Nanobody recognition of a Paenibacillus group-specific protein

The surface that this nanobody covers on the Paenibacillus group-specific protein is built from helices and adjoining loops, with aromatic and aliphatic side chains lying among acidic and other polar groups.

Target sequence: MFHPTIFDNLKVALENIIYDLDNLDSQVLVTGREDILNMADMSRSISIMFEPVPAEGISAEVCLQASLKDLAAELLETPGEEPGCHLTLRFYIQICEEKQTCSAIEKLLYDIWNLHLPPVQILSHHFGDAPGIVNNKIEIAFPQQINENNMSDLPDMVEHMLITIKKLAPFSKA

Starting nanobody, a VHH of 114 residues: DVQLQESGGGLVQAGGSLRLSCAASGSKSSILIMGWWRQAPGKEREFVARIVKLIDTELADSVKGRFTISIDSAENTLALQMNRLKPEDTAVYYCFAQGDGDYWGQGTQVTVSS

All structures and binding effects described here come from computation and await experimental testing. Numbering is sequential along each chain rather than by an antibody convention.

At the outset, the binder's CDR1 lies against target Trp113 and the helical stretch from Asp156 to His160. CDR2 reaches target Asn114, His116, Phe142 and the neighborhood of Asp153, while CDR3 meets target Asp111 and Ile163. Each mutant is made from, and compared with, the best design so far, called the working design.

Mutant 1. L32F and G101D alter CDR1 and CDR3. Leu32 rests against target Trp113, Asp156, Met157 and His160, whereas Gly101 makes no lasting contact. The modelled interface improves, and this becomes the working design. Phe32 keeps the same partners and Asp101 stays clear of the target. A larger, flat ring plausibly fits these aromatic and sulfur-containing neighbors better, although the two effects cannot be separated.

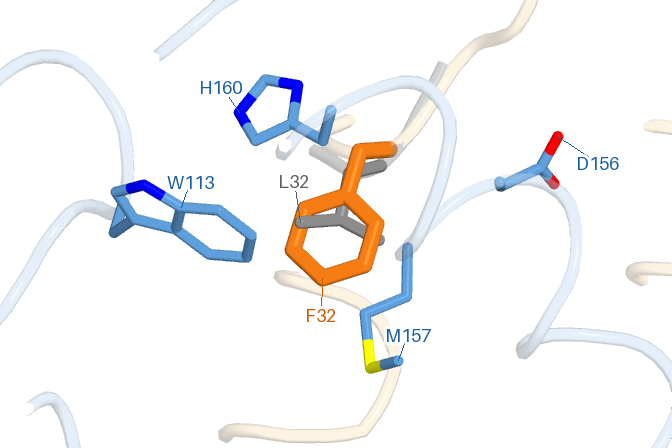
L32F beside target Trp113, Asp156, Met157 and His160, with the old side chain gray, the new one orange and target residues blue. Throughout, dashed lines are the polar contacts of just the one model drawn; the text goes by what most predictions agree on, which may be fewer bonds.

Mutant 2. L54F replaces a CDR2 leucine nestled among target Phe142, Asn150, Asp153 and Met157, and D100L replaces a CDR3 aspartate touching target Ile163. The pair is expected to reduce affinity and is dropped. Phe54 reaches target Leu87, Ile146 and Leu154 but leaves Phe142, while binder Ile55 loses target Pro143. Leu100 shifts to target Lys166. The ring may displace CDR2, though either substitution could be responsible.

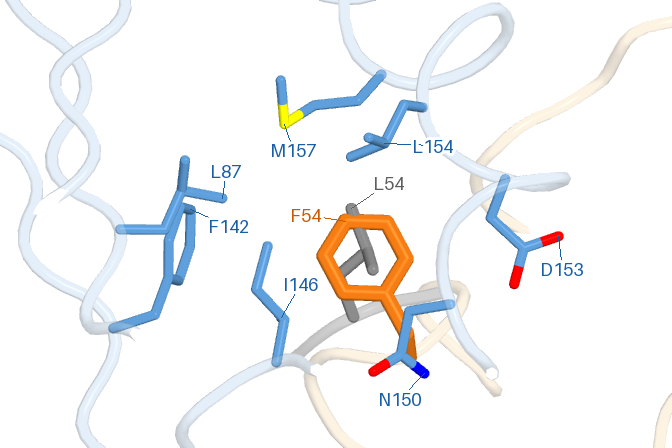
L54F among target Leu87, Phe142, Ile146, Leu154 and Met157.

Mutant 3. R50N is combined with L54Q, both in CDR2. Arg50 lies against target Asn114 and hydrogen-bonds to it, and Leu54 fills the pocket by target Phe142 and Met157. The result is predicted to be strongly deleterious, and the working design stands. No reliable binding arrangement emerges. Asparagine may be too short to replace arginine, and glutamine brings a polar amide into largely hydrophobic surroundings.

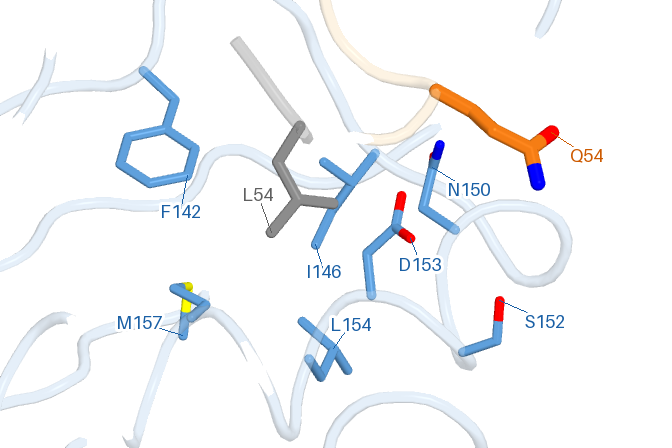
L54Q, overlaid on the earlier design's pose, near target Phe142, Ile146, Asp153 and Met157.

Mutant 4. L54W alone changes the leucine that sits between target Phe142, Asn150, Asp153 and Met157. The modelled interface deteriorates sharply, so leucine stays. Trp54 gains target Leu87 and Ile146 but loses Asn150. Binder Ile55 parts from target Pro143, and framework Ser73 loses its hydrogen bond to target Asp153. The indole is probably too bulky to enter without disturbing its neighbors.

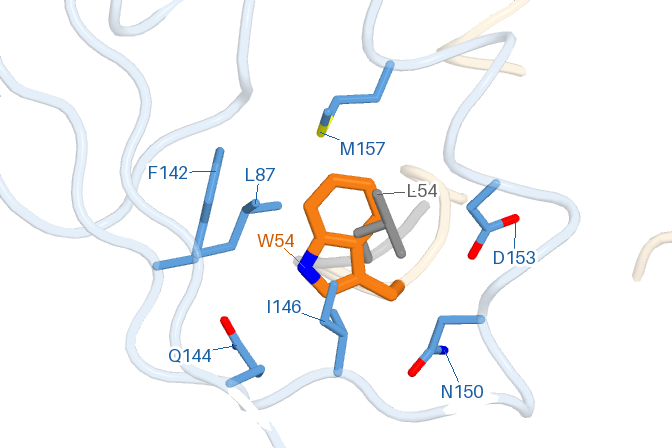
L54W with target Leu87, Phe142, Ile146, Asp153 and Met157.

Mutant 5. F32Y adds a hydroxyl to the ring lying against target Trp113, Met157 and His160, and V52L lengthens a CDR2 side chain touching target Asn114. A large loss of affinity is expected, and neither is kept. The complex cannot be modelled with confidence. A buried hydroxyl without a partner, or crowding at Asn114, could account for this.

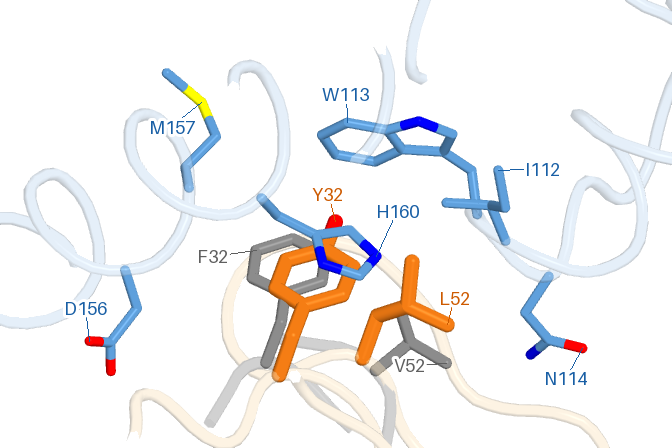
F32Y and V52L near target Trp113, Asn114, Met157 and His160.

Mutant 6. R50S removes the arginine bonded to target Asn114, and Q98E changes a CDR3 glutamine that now hydrogen-bonds to the backbone of target Ile112. Together they are predicted to be deleterious and are set aside. Ser50 only grazes Asn114, and Glu98 has no stable partner. Serine lacks reach, while glutamate cannot donate a hydrogen bond and may be repelled by target Asp111.

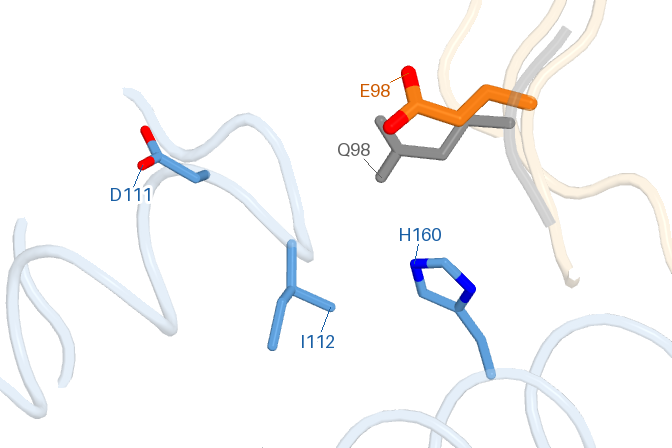
Q98E beside target Asp111, Ile112 and His160.

Mutant 7. D56Q and T57D in CDR2 accompany Q98K. Asp56 hydrogen-bonds to target His116, Thr57 has no regular contact, and Gln98 bonds to the target's Ile112 backbone. The combination is expected to enhance affinity, and all three enter the working design. Gln56 keeps the His116 bond, packs against that ring and adds a hydrogen bond to the backbone of target Asn114. Lys98 lies along Ile112, Asp57 remains unengaged, and binder Ile33 picks up target Trp113. Glutamine's extra reach and a positive charge near target Asp111 may both help.

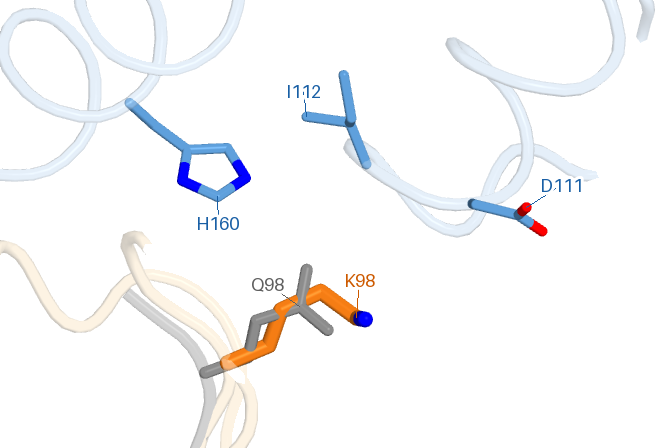
Q98K beside target Asp111, Ile112 and His160.

Mutant 8. L54V, I55P and K98R are made together. Leu54 occupies its pocket, here including target Ile146, while Ile55 covers target Phe142 and Pro143, and Lys98 touches target Ile112. The modelled interface deteriorates greatly, and the working design is unchanged. Val54 retains only target Asp153 and Met157, Pro55 retains only Phe142, and binder Gln56 loses its backbone partner. Arg98 forms a salt bridge with target Asp111, but this apparently cannot offset an underfilled pocket and a constrained CDR2.

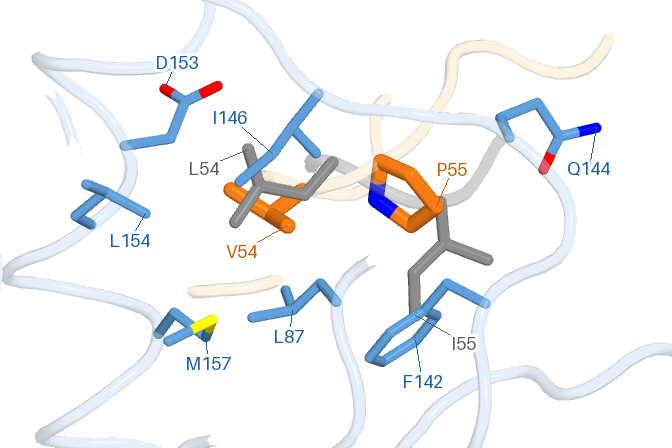
L54V and I55P near target Phe142, Ile146, Asp153 and Met157.

Mutant 9. S30T and I33T in CDR1 join Q56R. Ser30 touches target Glu159, Ile33 touches target Trp113, and Gln56 bridges target Asn114 and His116. These substitutions are predicted to be highly deleterious and are discarded. Thr30 scarcely reaches Glu159, and Thr33 trades Trp113 for a hydrogen bond to Asn114. Arg56 preserves both of glutamine's bonds, but binder Arg50 no longer rests on Asn114. Lost nonpolar packing or crowding by the second arginine may be the cause.

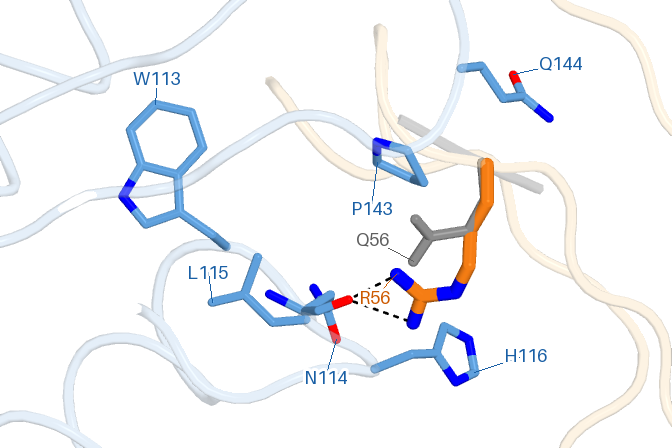
Q56R with target Trp113, Asn114, His116 and Pro143.

Mutant 10. K53Y, L54R and D100E affect the CDR2 lysine that forms a salt bridge with target Asp156, the pocket leucine, and the aspartate beside target Ile163. Affinity is expected to fall steeply, and none is retained. The model yields no dependable placement. Removing an ion pair while pushing a charge toward target Phe142 and Met157 is a likely explanation.

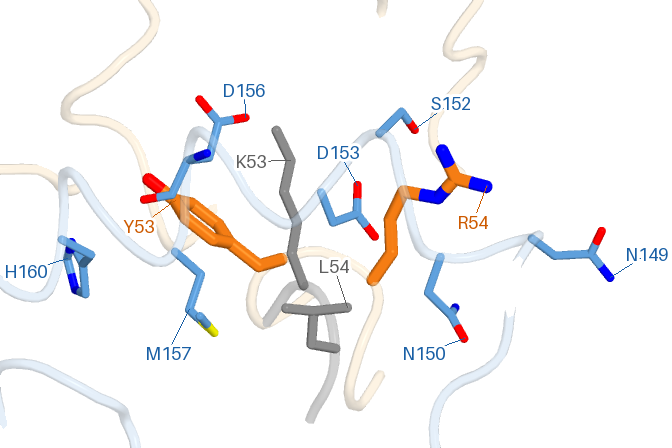
L54R and K53Y, overlaid on the earlier design's pose, near target Asn150, Asp153, Asp156 and Met157.

Mutant 11. K53S, Q56E and E58L all fall in CDR2. Lys53 pairs with target Asp156, Gln56 bonds to target Asn114 and His116, and Glu58 brushes those same two residues. The predicted effect is severely deleterious, leaving the working design in place. The binder's position is uncertain. Losing the salt bridge and the amide donor at position 56 could leave the loop poorly anchored.

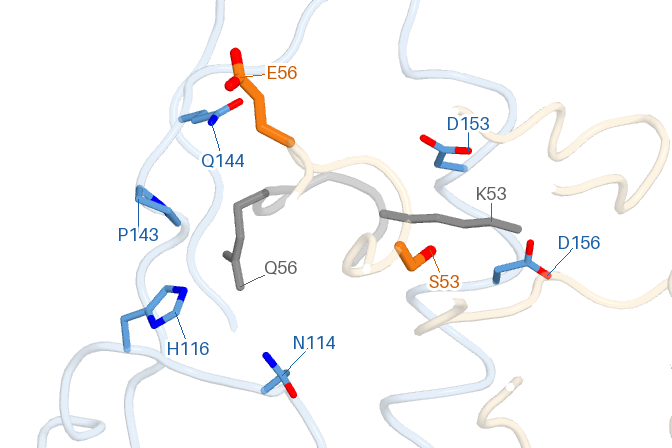
Q56E and K53S, overlaid on the earlier design's pose, near target Asn114, His116, Asp153 and Asp156.

Mutant 12. I31F changes a CDR1 residue in only marginal contact with target Asp156. The modelled interface improves, and the substitution is carried forward. Phe31 is equally peripheral, and three binder contacts disappear: Ser30 with target Glu159, Ser73 with target Asp153, and Asp100 with target Ile163. The contacts do not explain the gain, although an effect on CDR1 shape is conceivable.

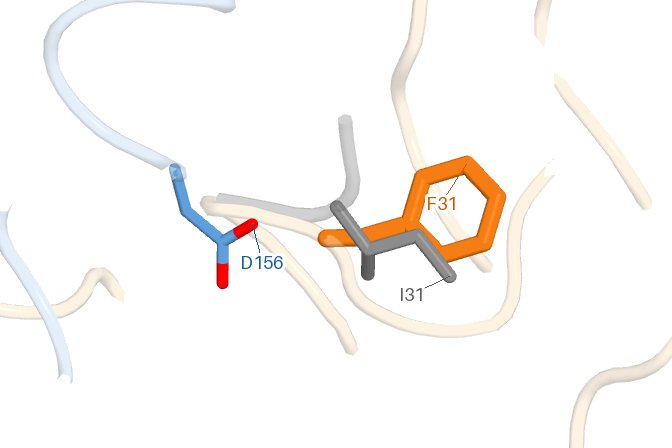
I31F beside target Asp156.

Mutant 13. F32E, K98R and G99S span CDR1 and CDR3. Phe32 now touches target Phe142 as well as its earlier partners, Lys98 now forms a salt bridge with target Asp111, and Gly99 skims target Ile163 and Lys167. The set is expected to reduce affinity greatly and is not adopted. No convincing complex is obtained. The chief suspect is the carboxylate placed in a hydrophobic site next to target Asp156, though it is not tested alone.

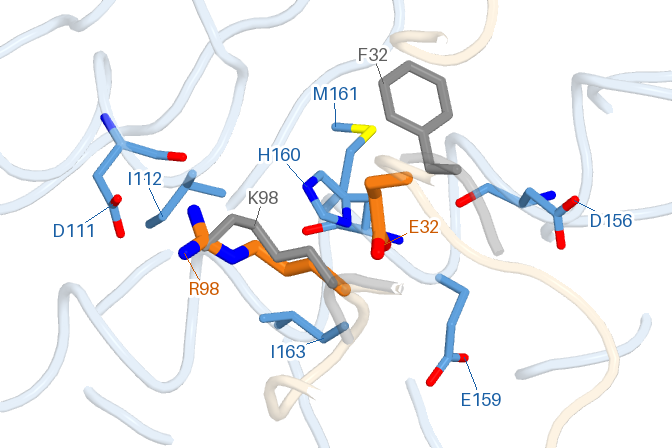
F32E and K98R, overlaid on the earlier design's pose, near target Asp111, Ile112, Asp156 and His160.

Mutant 14. S30N and F31L modify adjacent CDR1 residues. Ser30 hydrogen-bonds to target Asp156, which Phe31 only just reaches. The modelled interface deteriorates, so both earlier residues remain. Asn30 and Leu31 make little contact with Asp156, although binder Ile33 and Asp100 regain target Asn114 and Ile163, respectively. The cost may come from losing the serine's hydrogen bond or an indirect benefit of the ring.

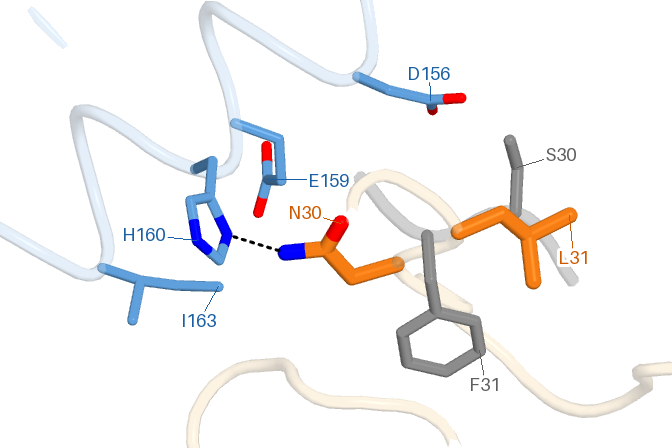
S30N and F31L near target Asp156, Glu159 and His160, with the old binder overlaid on the new pose.

Mutant 15. S30R, L54Y and Q56H replace the serine bonded to target Asp156, the pocket leucine, and the glutamine spanning target Asn114 and His116. The trio is predicted to be markedly deleterious and is rejected. Yet Arg30 forms a salt bridge with Asp156, His56 bonds to both of glutamine's partners, and Tyr54 hydrogen-bonds to the target backbone at Asn150, Asp153 and Leu154. These contacts do not account for the loss, though strain from another large ring at position 54 would fit the earlier mutants.

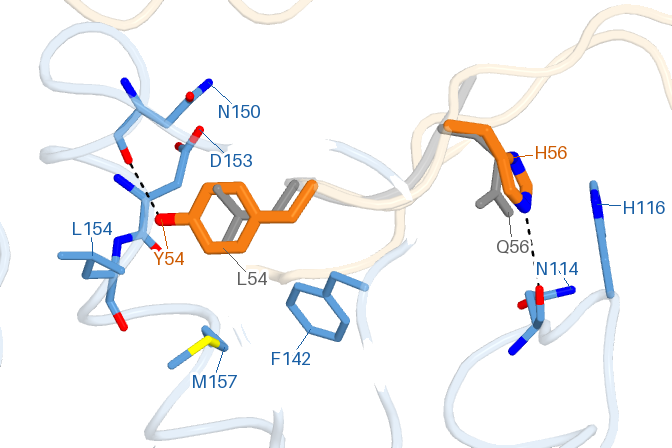
L54Y and Q56H with target Asn114, His116, Phe142, Asp153 and Met157.

The best design overall is mutant 12, which carries I31F, L32F, D56Q, T57D, Q98K and G101D. Its interface is modelled with confidence and is predicted to be far better than the starting one.

Final sequence: DVQLQESGGGLVQAGGSLRLSCAASGSKSSFFIMGWWRQAPGKEREFVARIVKLIQDELADSVKGRFTISIDSAENTLALQMNRLKPEDTAVYYCFAKGDDDYWGQGTQVTVSS

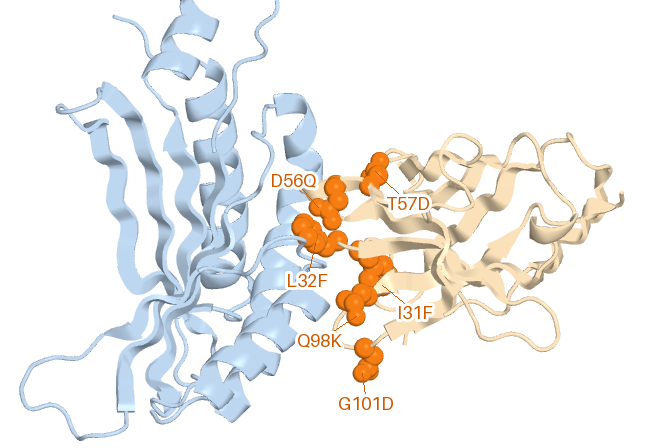
The final complex, with the target pale blue, the binder pale orange and the side chains that differ from the start as orange spheres.

The predictions favor a closely fitted hydrophobic center. Binder Phe32 covers target Trp113, Phe142, Met157 and His160, supported by Ile33 against Trp113. Leu54 fills the pocket by target Phe142 and Met157, and Ile55 covers target Phe142 and Pro143. Phenylalanine is also preferred at position 31, for reasons that remain unclear.

Around this center, the models favor polar groups of suitable reach and charge. Binder Lys53 and Lys98 pair with target Asp156 and Asp111, respectively, and the small Ser30 hydrogen-bonds to Asp156. Arg50 and Val52 rest against target Asn114, Gln56 bonds to its backbone, and Gln56 and Glu58 engage target His116.

The predictions argue against polar or charged groups at positions 32 and 54, rings or a shorter side chain at 54, shortening Arg50, removing the charge at 53, and an acid at 98. Most of these inferences rest on combined substitutions, with only L54W and I31F tested alone. Throughout, fit appears to matter more than the number of contacts.